Fitting a minibinder to a putative kinase from Actinomycetota

How does a small protein hold a surface that is partly greasy and partly charged? This site, on a putative kinase from Actinomycetota, mixes small hydrophobic side chains and a tyrosine with many acidic residues. A binder must pay for any water it displaces there.

The target sequence is: MLIVLCGLPAAGKSALAESLAAALTAPVLSVDPIEAATWRAGVDRGQPTGVAAYAVAQALAAENLRLGLTVIVDAVNDAEEARAAWVDLARDRAVPLRFVEVVCSDPRVHRQRLLDRRRDLEGFPEPTWESVQARRAAFVDWPQDRLVLDSLRPLPELTARALDHLGSPAG

The starting minibinder is: MSSFLGNDDPNPELDKAMKELRKEAKAIVEDPSGKSTVEDIIEAGKKFVERMKKKGVDTEDPDFQRRAKSAVAAYILLLNLKKAR

Modelled complex:
Amino acid sequence: MLIVLCGLPAAGKSALAESLAAALTAPVLSVDPIEAATWRAGVDRGQPTGVAAYAVAQALAAENLRLGLTVIVDAVNDAEEARAAWVDLARDRAVPLRFVEVVCSDPRVHRQRLLDRRRDLEGFPEPTWESVQARRAAFVDWPQDRLVLDSLRPLPELTARALDHLGSPAG
Amino acid sequence: MSSFLGNDDPNPELDKAMKELRKEAKAIVEDPSGKSTVEDIIEAGKKFVERMKKKGVDTEDPDFQRRAKSAVAAYILLLNLKKAR
Repeated sequence: MLIVLCGLPAAGKSALAESLAAALTAPVLSVDPIEAATWRAGVDRGQPTGVAAYAVAQALAAENLRLGLTVIVDAVNDAEEARAAWVDLARDRAVPLRFVEVVCSDPRVHRQRLLDRRRDLEGFPEPTWESVQARRAAFVDWPQDRLVLDSLRPLPELTARALDHLGSPAG
Repeated sequence: MSSFLGNDDPNPELDKAMKELRKEAKAIVEDPSGKSTVEDIIEAGKKFVERMKKKGVDTEDPDFQRRAKSAVAAYILLLNLKKAR
């Protein structure tokens, strides 16, 4: 199964990804650490490192799916091209696909989470609140079916709802 | 902040302009004929710059130049990845 988390920076995807990974014994492929690693390795930031990081995640996902593993993808996935590539991958590997969007429905809470956010990604700048808000429109007109979860709810509740939606085996 | 297509700090006028360029470049990559080339994307970038000049945009602004080059580079990579399949 390919599980693709989507949502704005600091919306709560990574916490859900970790909880699902534990429940399913499944790897998480997170795009931000991949892109940060390319910059630490000396790839110039003017290069299309976002597209490249997604391509690396897709290649790793394909290999793990070939081995029969469930894979969890943790990325914003606001670009239609990115979501379409996950659809193509799931079709090409003949595996079930699930999109799960995580939102934070209180903008004050969301903003504070972004400002307080600490990640051990050396040299990876956090986005401004303005840039995060500008990307919100990408989630309005979305052709793929998805579960939408609000991270204001407790993480155990979100995990249970995600697992029910996945039609997952008993954990 | 991993954005699939790259992302800069908000600039409402430049953001609106770059949305036009990305839409044109996306259409070239997604052309079902499979005949699209890197030069088609480069040419779209050149025509975009000329169109912005006619609208009175300062296309010599380093921020404009950087954003336009970044968008073109992203869609060139996308085209190359699509063709490598």

Nobody has measured binding here; every structure and outcome is a computer prediction. Each trial makes substitutions in the binder and is compared with the reference, the best design so far.

Problem. Binder K26, in helix 1, forms a salt bridge with target E80 and touches E81. Is the K26->R variant predicted to bind less well than the reference?

Solution. No, comparable binding is predicted, and the reference stands. Arginine bridges to target E81 instead, apparently trading one acidic partner for another.

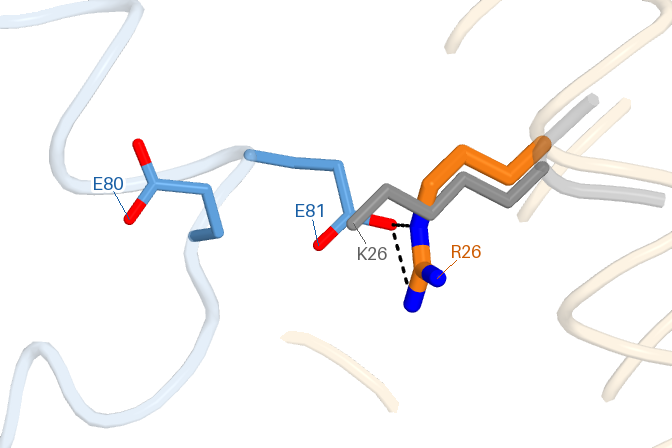
K26->R beside target E80 and E81, with the old side chain gray, the new one orange and target residues blue. Each close-up shows one of several predicted models, with close polar atoms joined by dashes; a bond that most other predictions lack is treated as absent in the text.

Problem. Binder loop residue D9 grazes target T128, while L77, in helix 3, rests against target P48, V51 and A52. Is D9->L with L77->D deleterious to predicted binding?

Solution. Yes, it is predicted to be, and the variant cannot be placed reliably. A carboxylate on a hydrophobic patch is the likely problem, though the pairing leaves that unproven.

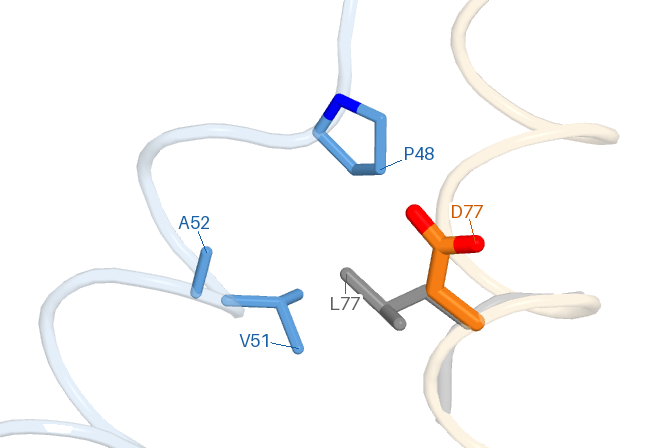
L77->D overlaid on the reference pose, with target P48, V51 and A52.

Problem. Binder loop residue D8 brushes target S131. Is the D8->E variant predicted to be a tighter or a looser binder?

Solution. Neither; predicted affinity roughly matches the reference, which stays. Glutamate keeps the charge and the same faint contact.

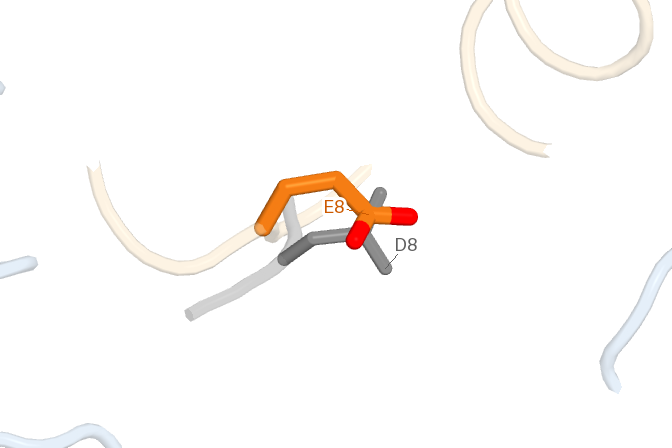
D8->E, with no target residue close enough to draw.

Problem. In the binder's N-terminal loop, S2 hydrogen-bonds to target D32 and E35. F4 lies among target V51, Y54, A79, E81 and A82, with a backbone hydrogen bond to V51. Is S2->A with F4->G harmful or helpful?

Solution. Harmful, by prediction, and no dependable arrangement emerges. Losing the hydroxyl, the ring or both could be responsible.

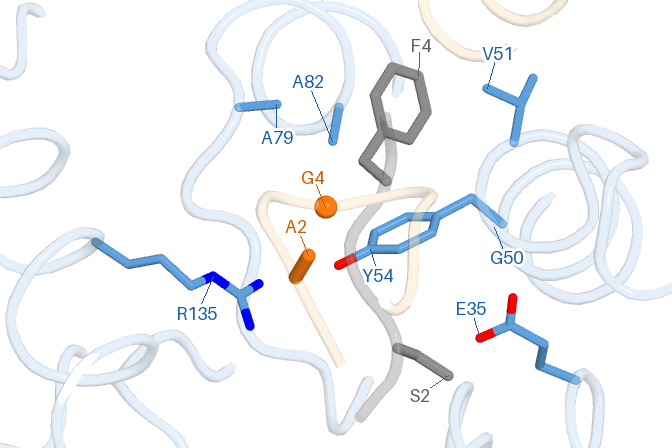
S2->A and F4->G overlaid on the reference pose, with target E35, V51, Y54 and A82.

Problem. Consider again binder K26, which bridges to target E80. Does K26->N undermine what the reference does well?

Solution. No, it is predicted to keep pace, and the reference stands. Asparagine touches target E81 without a salt bridge, so the charge seems dispensable in this design.

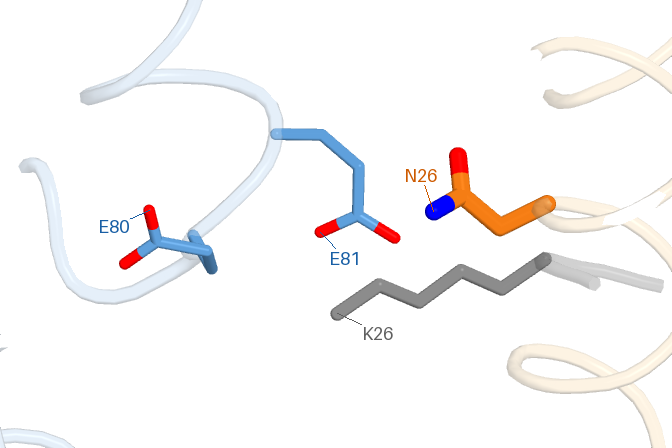
K26->N beside target E80 and E81.

Problem. Binder F4 occupies the pocket by target V51 and Y54, and the terminal R85 pairs with target D88. Is the variant with F4->R and R85->N predicted to bind less well?

Solution. Yes, the predicted binding is weaker, with the placement uncertain. Arginine probably suits this largely nonpolar pocket poorly, but the terminal charge goes too.

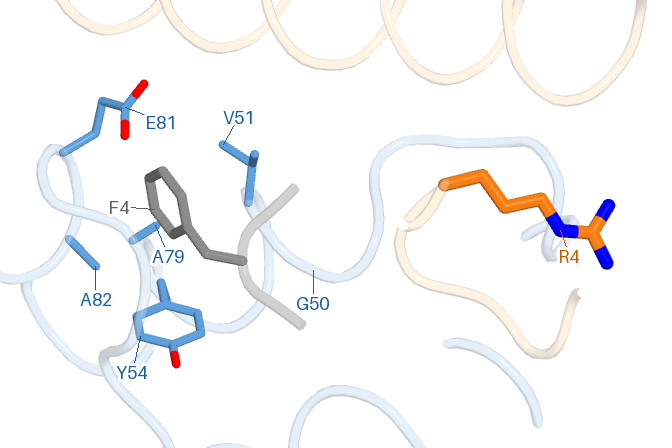
F4->R overlaid on the reference pose, with target V51, Y54, A79 and A82.

Problem. Binder F4 and helix 3 residue L78 both touch target V51. Is F4->K with L78->Q deleterious?

Solution. Yes, the model finds it so, and settles on no trustworthy complex. Both substitutions make hydrophobic contacts polar, and either could be costly.

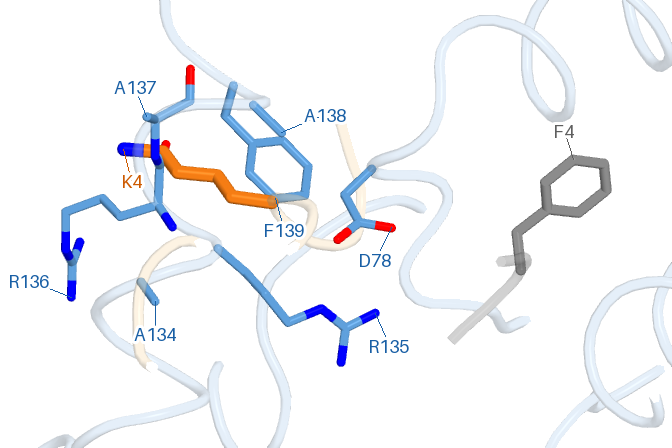
F4->K overlaid on the reference pose, with target D78, R135 and F139.

Problem. Binder Y75, in helix 3, hydrogen-bonds to target E81. Is the Y75->H variant predicted to be tighter or looser?

Solution. Much tighter, by prediction, and it becomes the reference. Histidine nestles against target E81, and binder R22 gains a salt bridge to that glutamate. Binder A73 reaches target V51, L77 moves from target P48 and A52 to A55, and binder K26 leaves E81. The smaller ring plausibly lets the helices seat better.

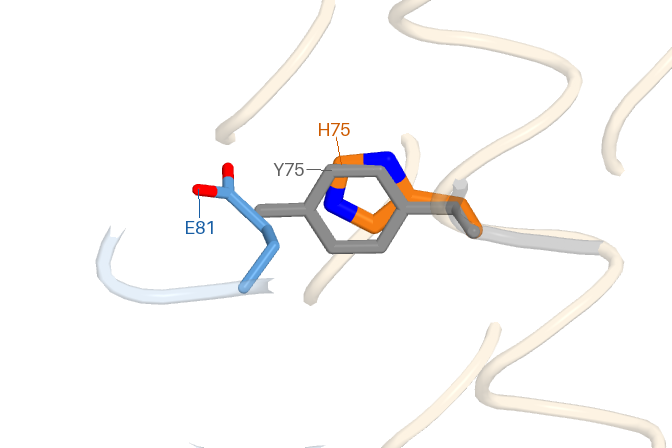
Y75->H beside target E81, with the old binder overlaid on the new pose.

Problem. Binder S2 hydrogen-bonds to target D32 and E35, and R22, in helix 1, bridges to target E81. Is S2->I with R22->H harmful or helpful?

Solution. Very harmful in the prediction, which yields no reliable placement. Isoleucine has no hydroxyl and histidine is mostly uncharged, so two acidic spots probably lose their partners together.

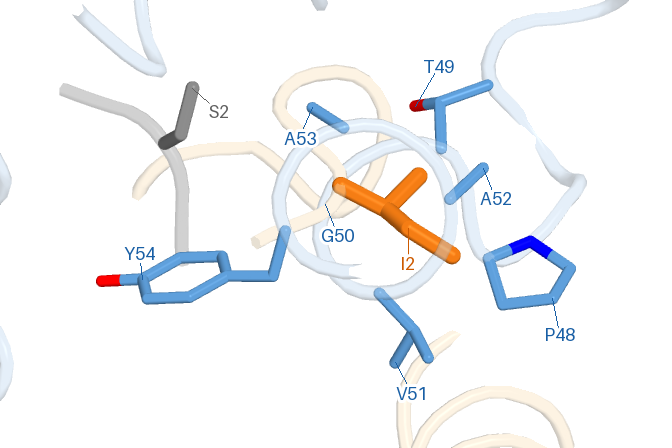
S2->I overlaid on the reference pose, with target P48, V51 and Y54.

Problem. Binder F4 still sits by target V51 and Y54, and L77 now touches target A55. Does F4->L with L77->Q undermine the reference?

Solution. No, it is predicted to build on it, and both substitutions carry forward. Leucine keeps the ring's neighbors, suggesting that the pocket needs no aromatic group. Glutamine retains target A55 and adds a hydrogen bond to Q58, although binder S2 fits less closely against target E35. Neither substitution can claim the gain alone.

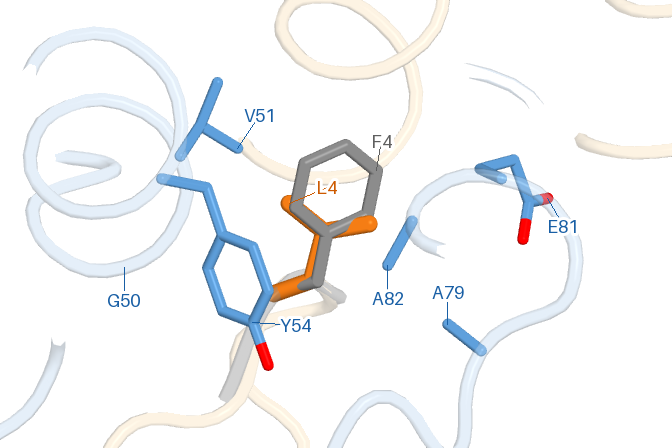
F4->L among target V51, Y54, A79, E81 and A82.

Problem. Binder D9 has no lasting target contact, while Q77 touches target A55 and hydrogen-bonds to Q58. Is the variant with D9->N and Q77->W expected to bind less well?

Solution. No; it is predicted to bind better, and it becomes the reference. Tryptophan spreads across target Y54, A55, Q58 and A85, while N9 still has no steady partner. Binder D8 gains a backbone hydrogen bond to target S131, S2 closes on target E35 again, and binder L81 shifts from target A85 to Q58. The broad ring is the likelier contributor, though removing a negative charge near an acidic target may also help.

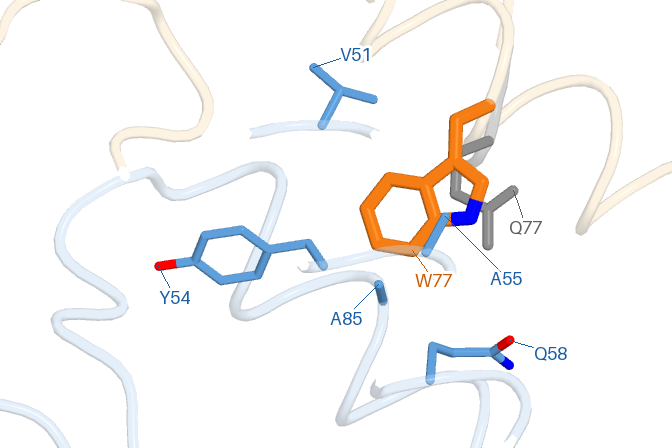
Q77->W with target Y54, A55, Q58 and A85.

Problem. Binder loop residue P10 lies against target E130 and S131, and R22 bridges to target E81. Is P10->N with R22->K deleterious?

Solution. Yes, severely so by prediction. Asparagine keeps proline's contacts, but lysine only skims target E81. Positive charge may be insufficient without arginine's reach, or the loop may miss proline's stiffness.

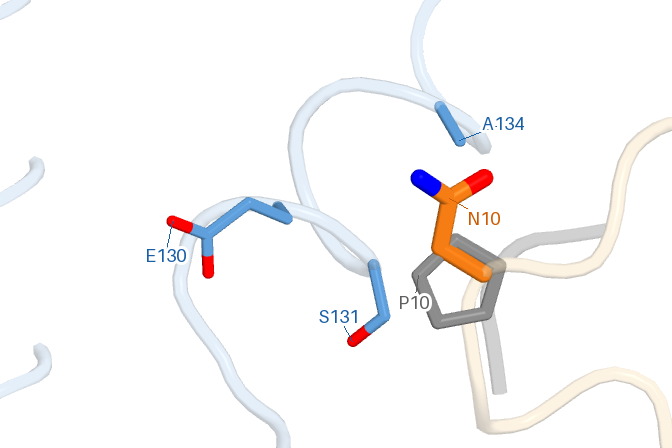
P10->N with target E130, S131 and A134.

Problem. Binder L4 fills the pocket by target V51 and Y54, and the backbone of D8 bonds to target S131. Is the variant with L4->D and D8->Y predicted to be tighter or looser?

Solution. Far looser, the model predicts. The binder shifts: aspartate leaves the pocket and grazes target D78, while tyrosine only brushes target S131 and R135. Binder L5 moves onto target V51 and Y54, and S2 loses hydrogen bonds to target D32 and E35. The pocket probably rejects the charge, though tyrosine may contribute.

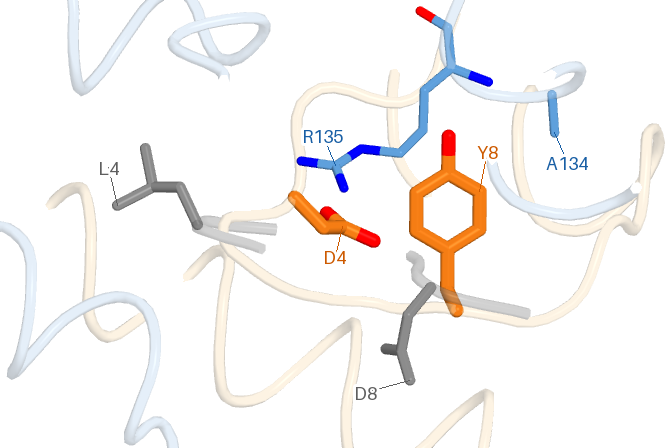
L4->D and D8->Y with target A134 and R135, the old binder overlaid on the new pose.

Problem. Binder L78 now rests against target E81 and A85. Is L78->W harmful or helpful?

Solution. It is predicted to be very harmful. Tryptophan touches target E81 and A84 but loses A85, and binder L81 parts from target Q58. The ring seems too bulky here, although the adjacent position accommodates one.

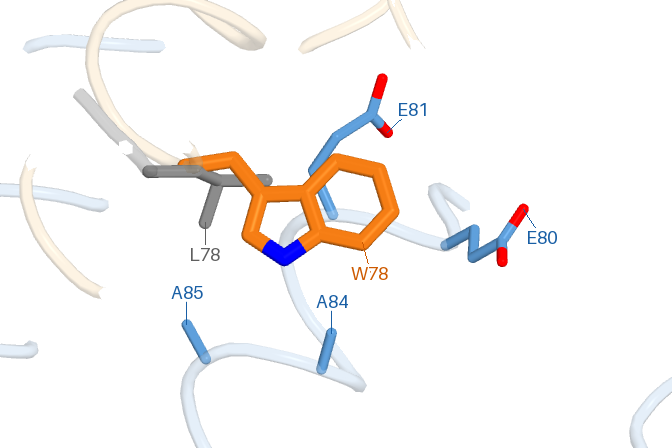
L78->W with target E80, E81, A84 and A85.

Problem. In the present reference, binder K26 still bridges to target E80. Does K26->N undermine this design?

Solution. Yes, predicted binding weakens, and asparagine finds no steady contact. Earlier it could touch target E81 at no apparent cost; the binder's altered seating may have removed that fallback.

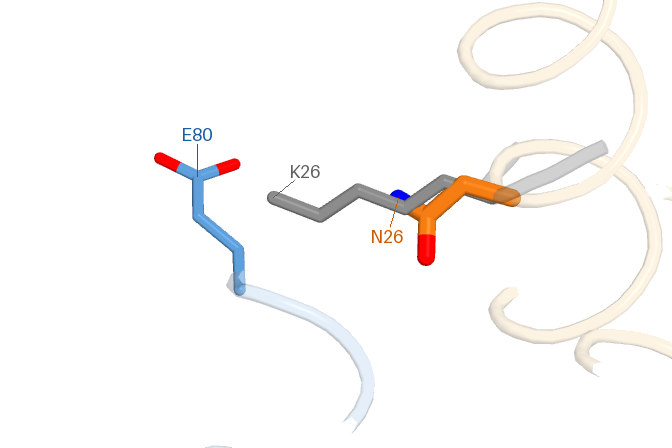
K26->N beside target E80.

Problem. Binder D8 now has its backbone hydrogen bond to target S131. Is the D8->E variant expected to bind less well?

Solution. No, comparable binding is expected, and the reference stays. Only a glancing contact with target S131 remains, so that bond probably contributes little.

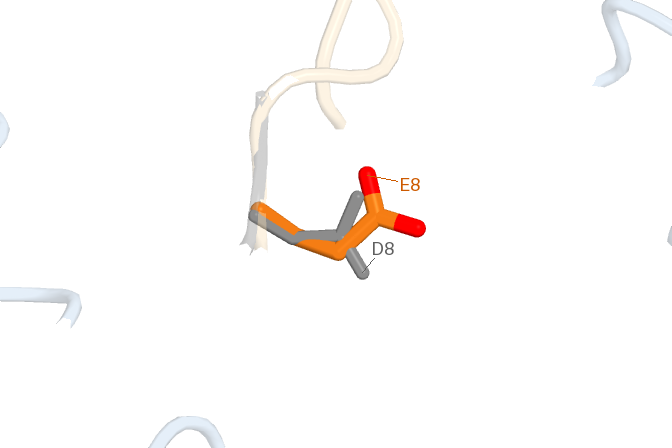
D8->E, with no target residue within drawing range.

Problem. Binder R22 bridges to target E81, and A74, in helix 3, just reaches target V51. Is R22->A with A74->V deleterious?

Solution. Yes, strongly so in the model. Valine makes fuller contact with target V51, but alanine scarcely reaches E81. The hydrogen bonds from binder H75 to target E81 and binder D8 to target S131 also disappear. The lost salt bridge, crowding by valine, or both could explain this.

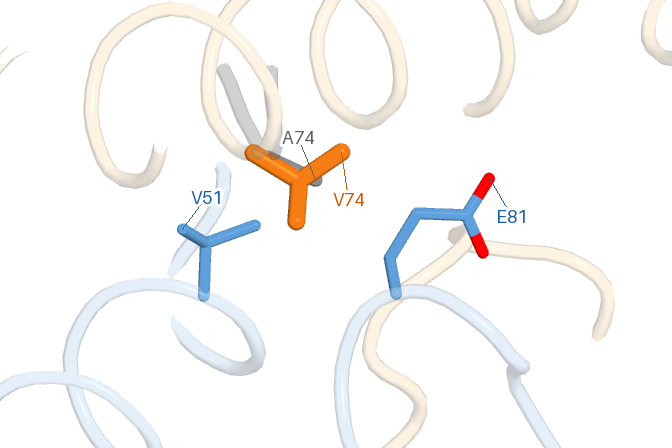
A74->V with target V51 and E81.

Problem. Binder M1, at the loop's tip, lies against target P9, V76 and P127, while A74 skims target V51. Is the variant with M1->A and A74->E predicted to be tighter or looser?

Solution. Much looser by prediction, with no credible placement. Shortening methionine presumably gives up hydrophobic contact, and glutamate puts charge beside a valine; their effects cannot be separated.

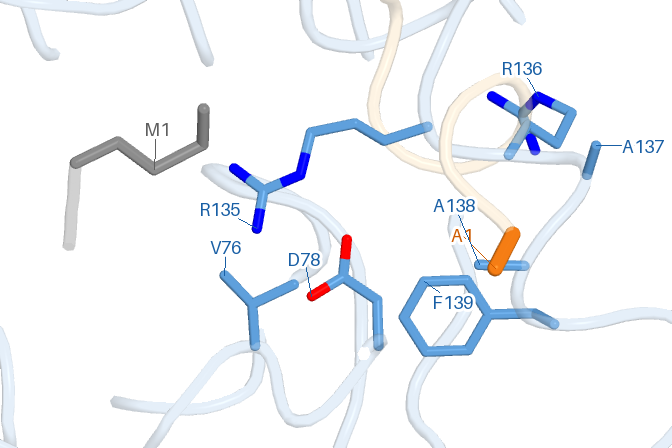
M1->A overlaid on the reference pose, with target V76, D78 and R135.

The best design overall carries F4->L, D9->N, Y75->H and L77->W, the last by way of glutamine. It is predicted to bind far better than the start, and its interface is modelled with confidence.

Its sequence is: MSSLLGNDNPNPELDKAMKELRKEAKAIVEDPSGKSTVEDIIEAGKKFVERMKKKGVDTEDPDFQRRAKSAVAAHIWLLNLKKAR

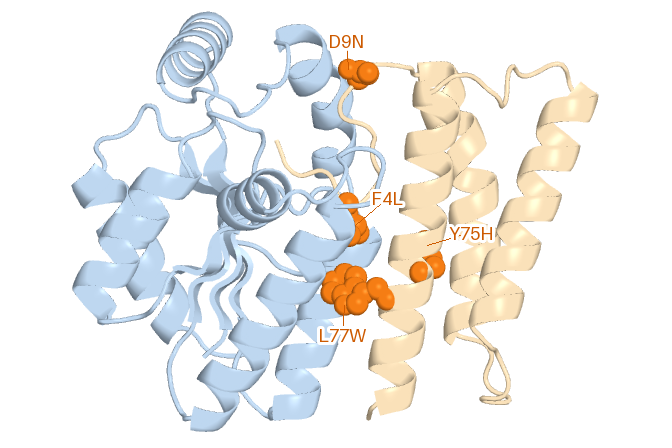
The whole final complex, with the target pale blue, the binder pale orange and side chains that differ from the start as orange spheres.

So what does this target want? In the binder's N-terminal loop, the predictions favor an uncharged hydrophobic residue at position 4, where leucine suffices for the pocket around target V51, Y54, A79 and A82. They also favor keeping M1 against target P9, V76 and P127, the S2 hydroxyl beside target D32 and E35, and P10 against target E130 and S131, though each was only changed alongside another residue.

At the acidic pair, the predictions favor binder H75 and R22 around target E81, with K26 facing target E80. Histidine has the clearest support, since it was introduced alone. Along helix 3, they favor a broad tryptophan at 77 over target Y54, A55, Q58 and A85, a more compact leucine at 78, and probably a small residue at 74.

The predictions disfavor extra bulk at binder position 78 and, on the evidence of paired substitutions, charge at 4, 74 or 77 and the loss of arginine at 22. Position 8 accepts either acidic residue. Tolerance can change, however, as position 26 shows, so a substitution that looks harmless deserves another test once the interface has shifted.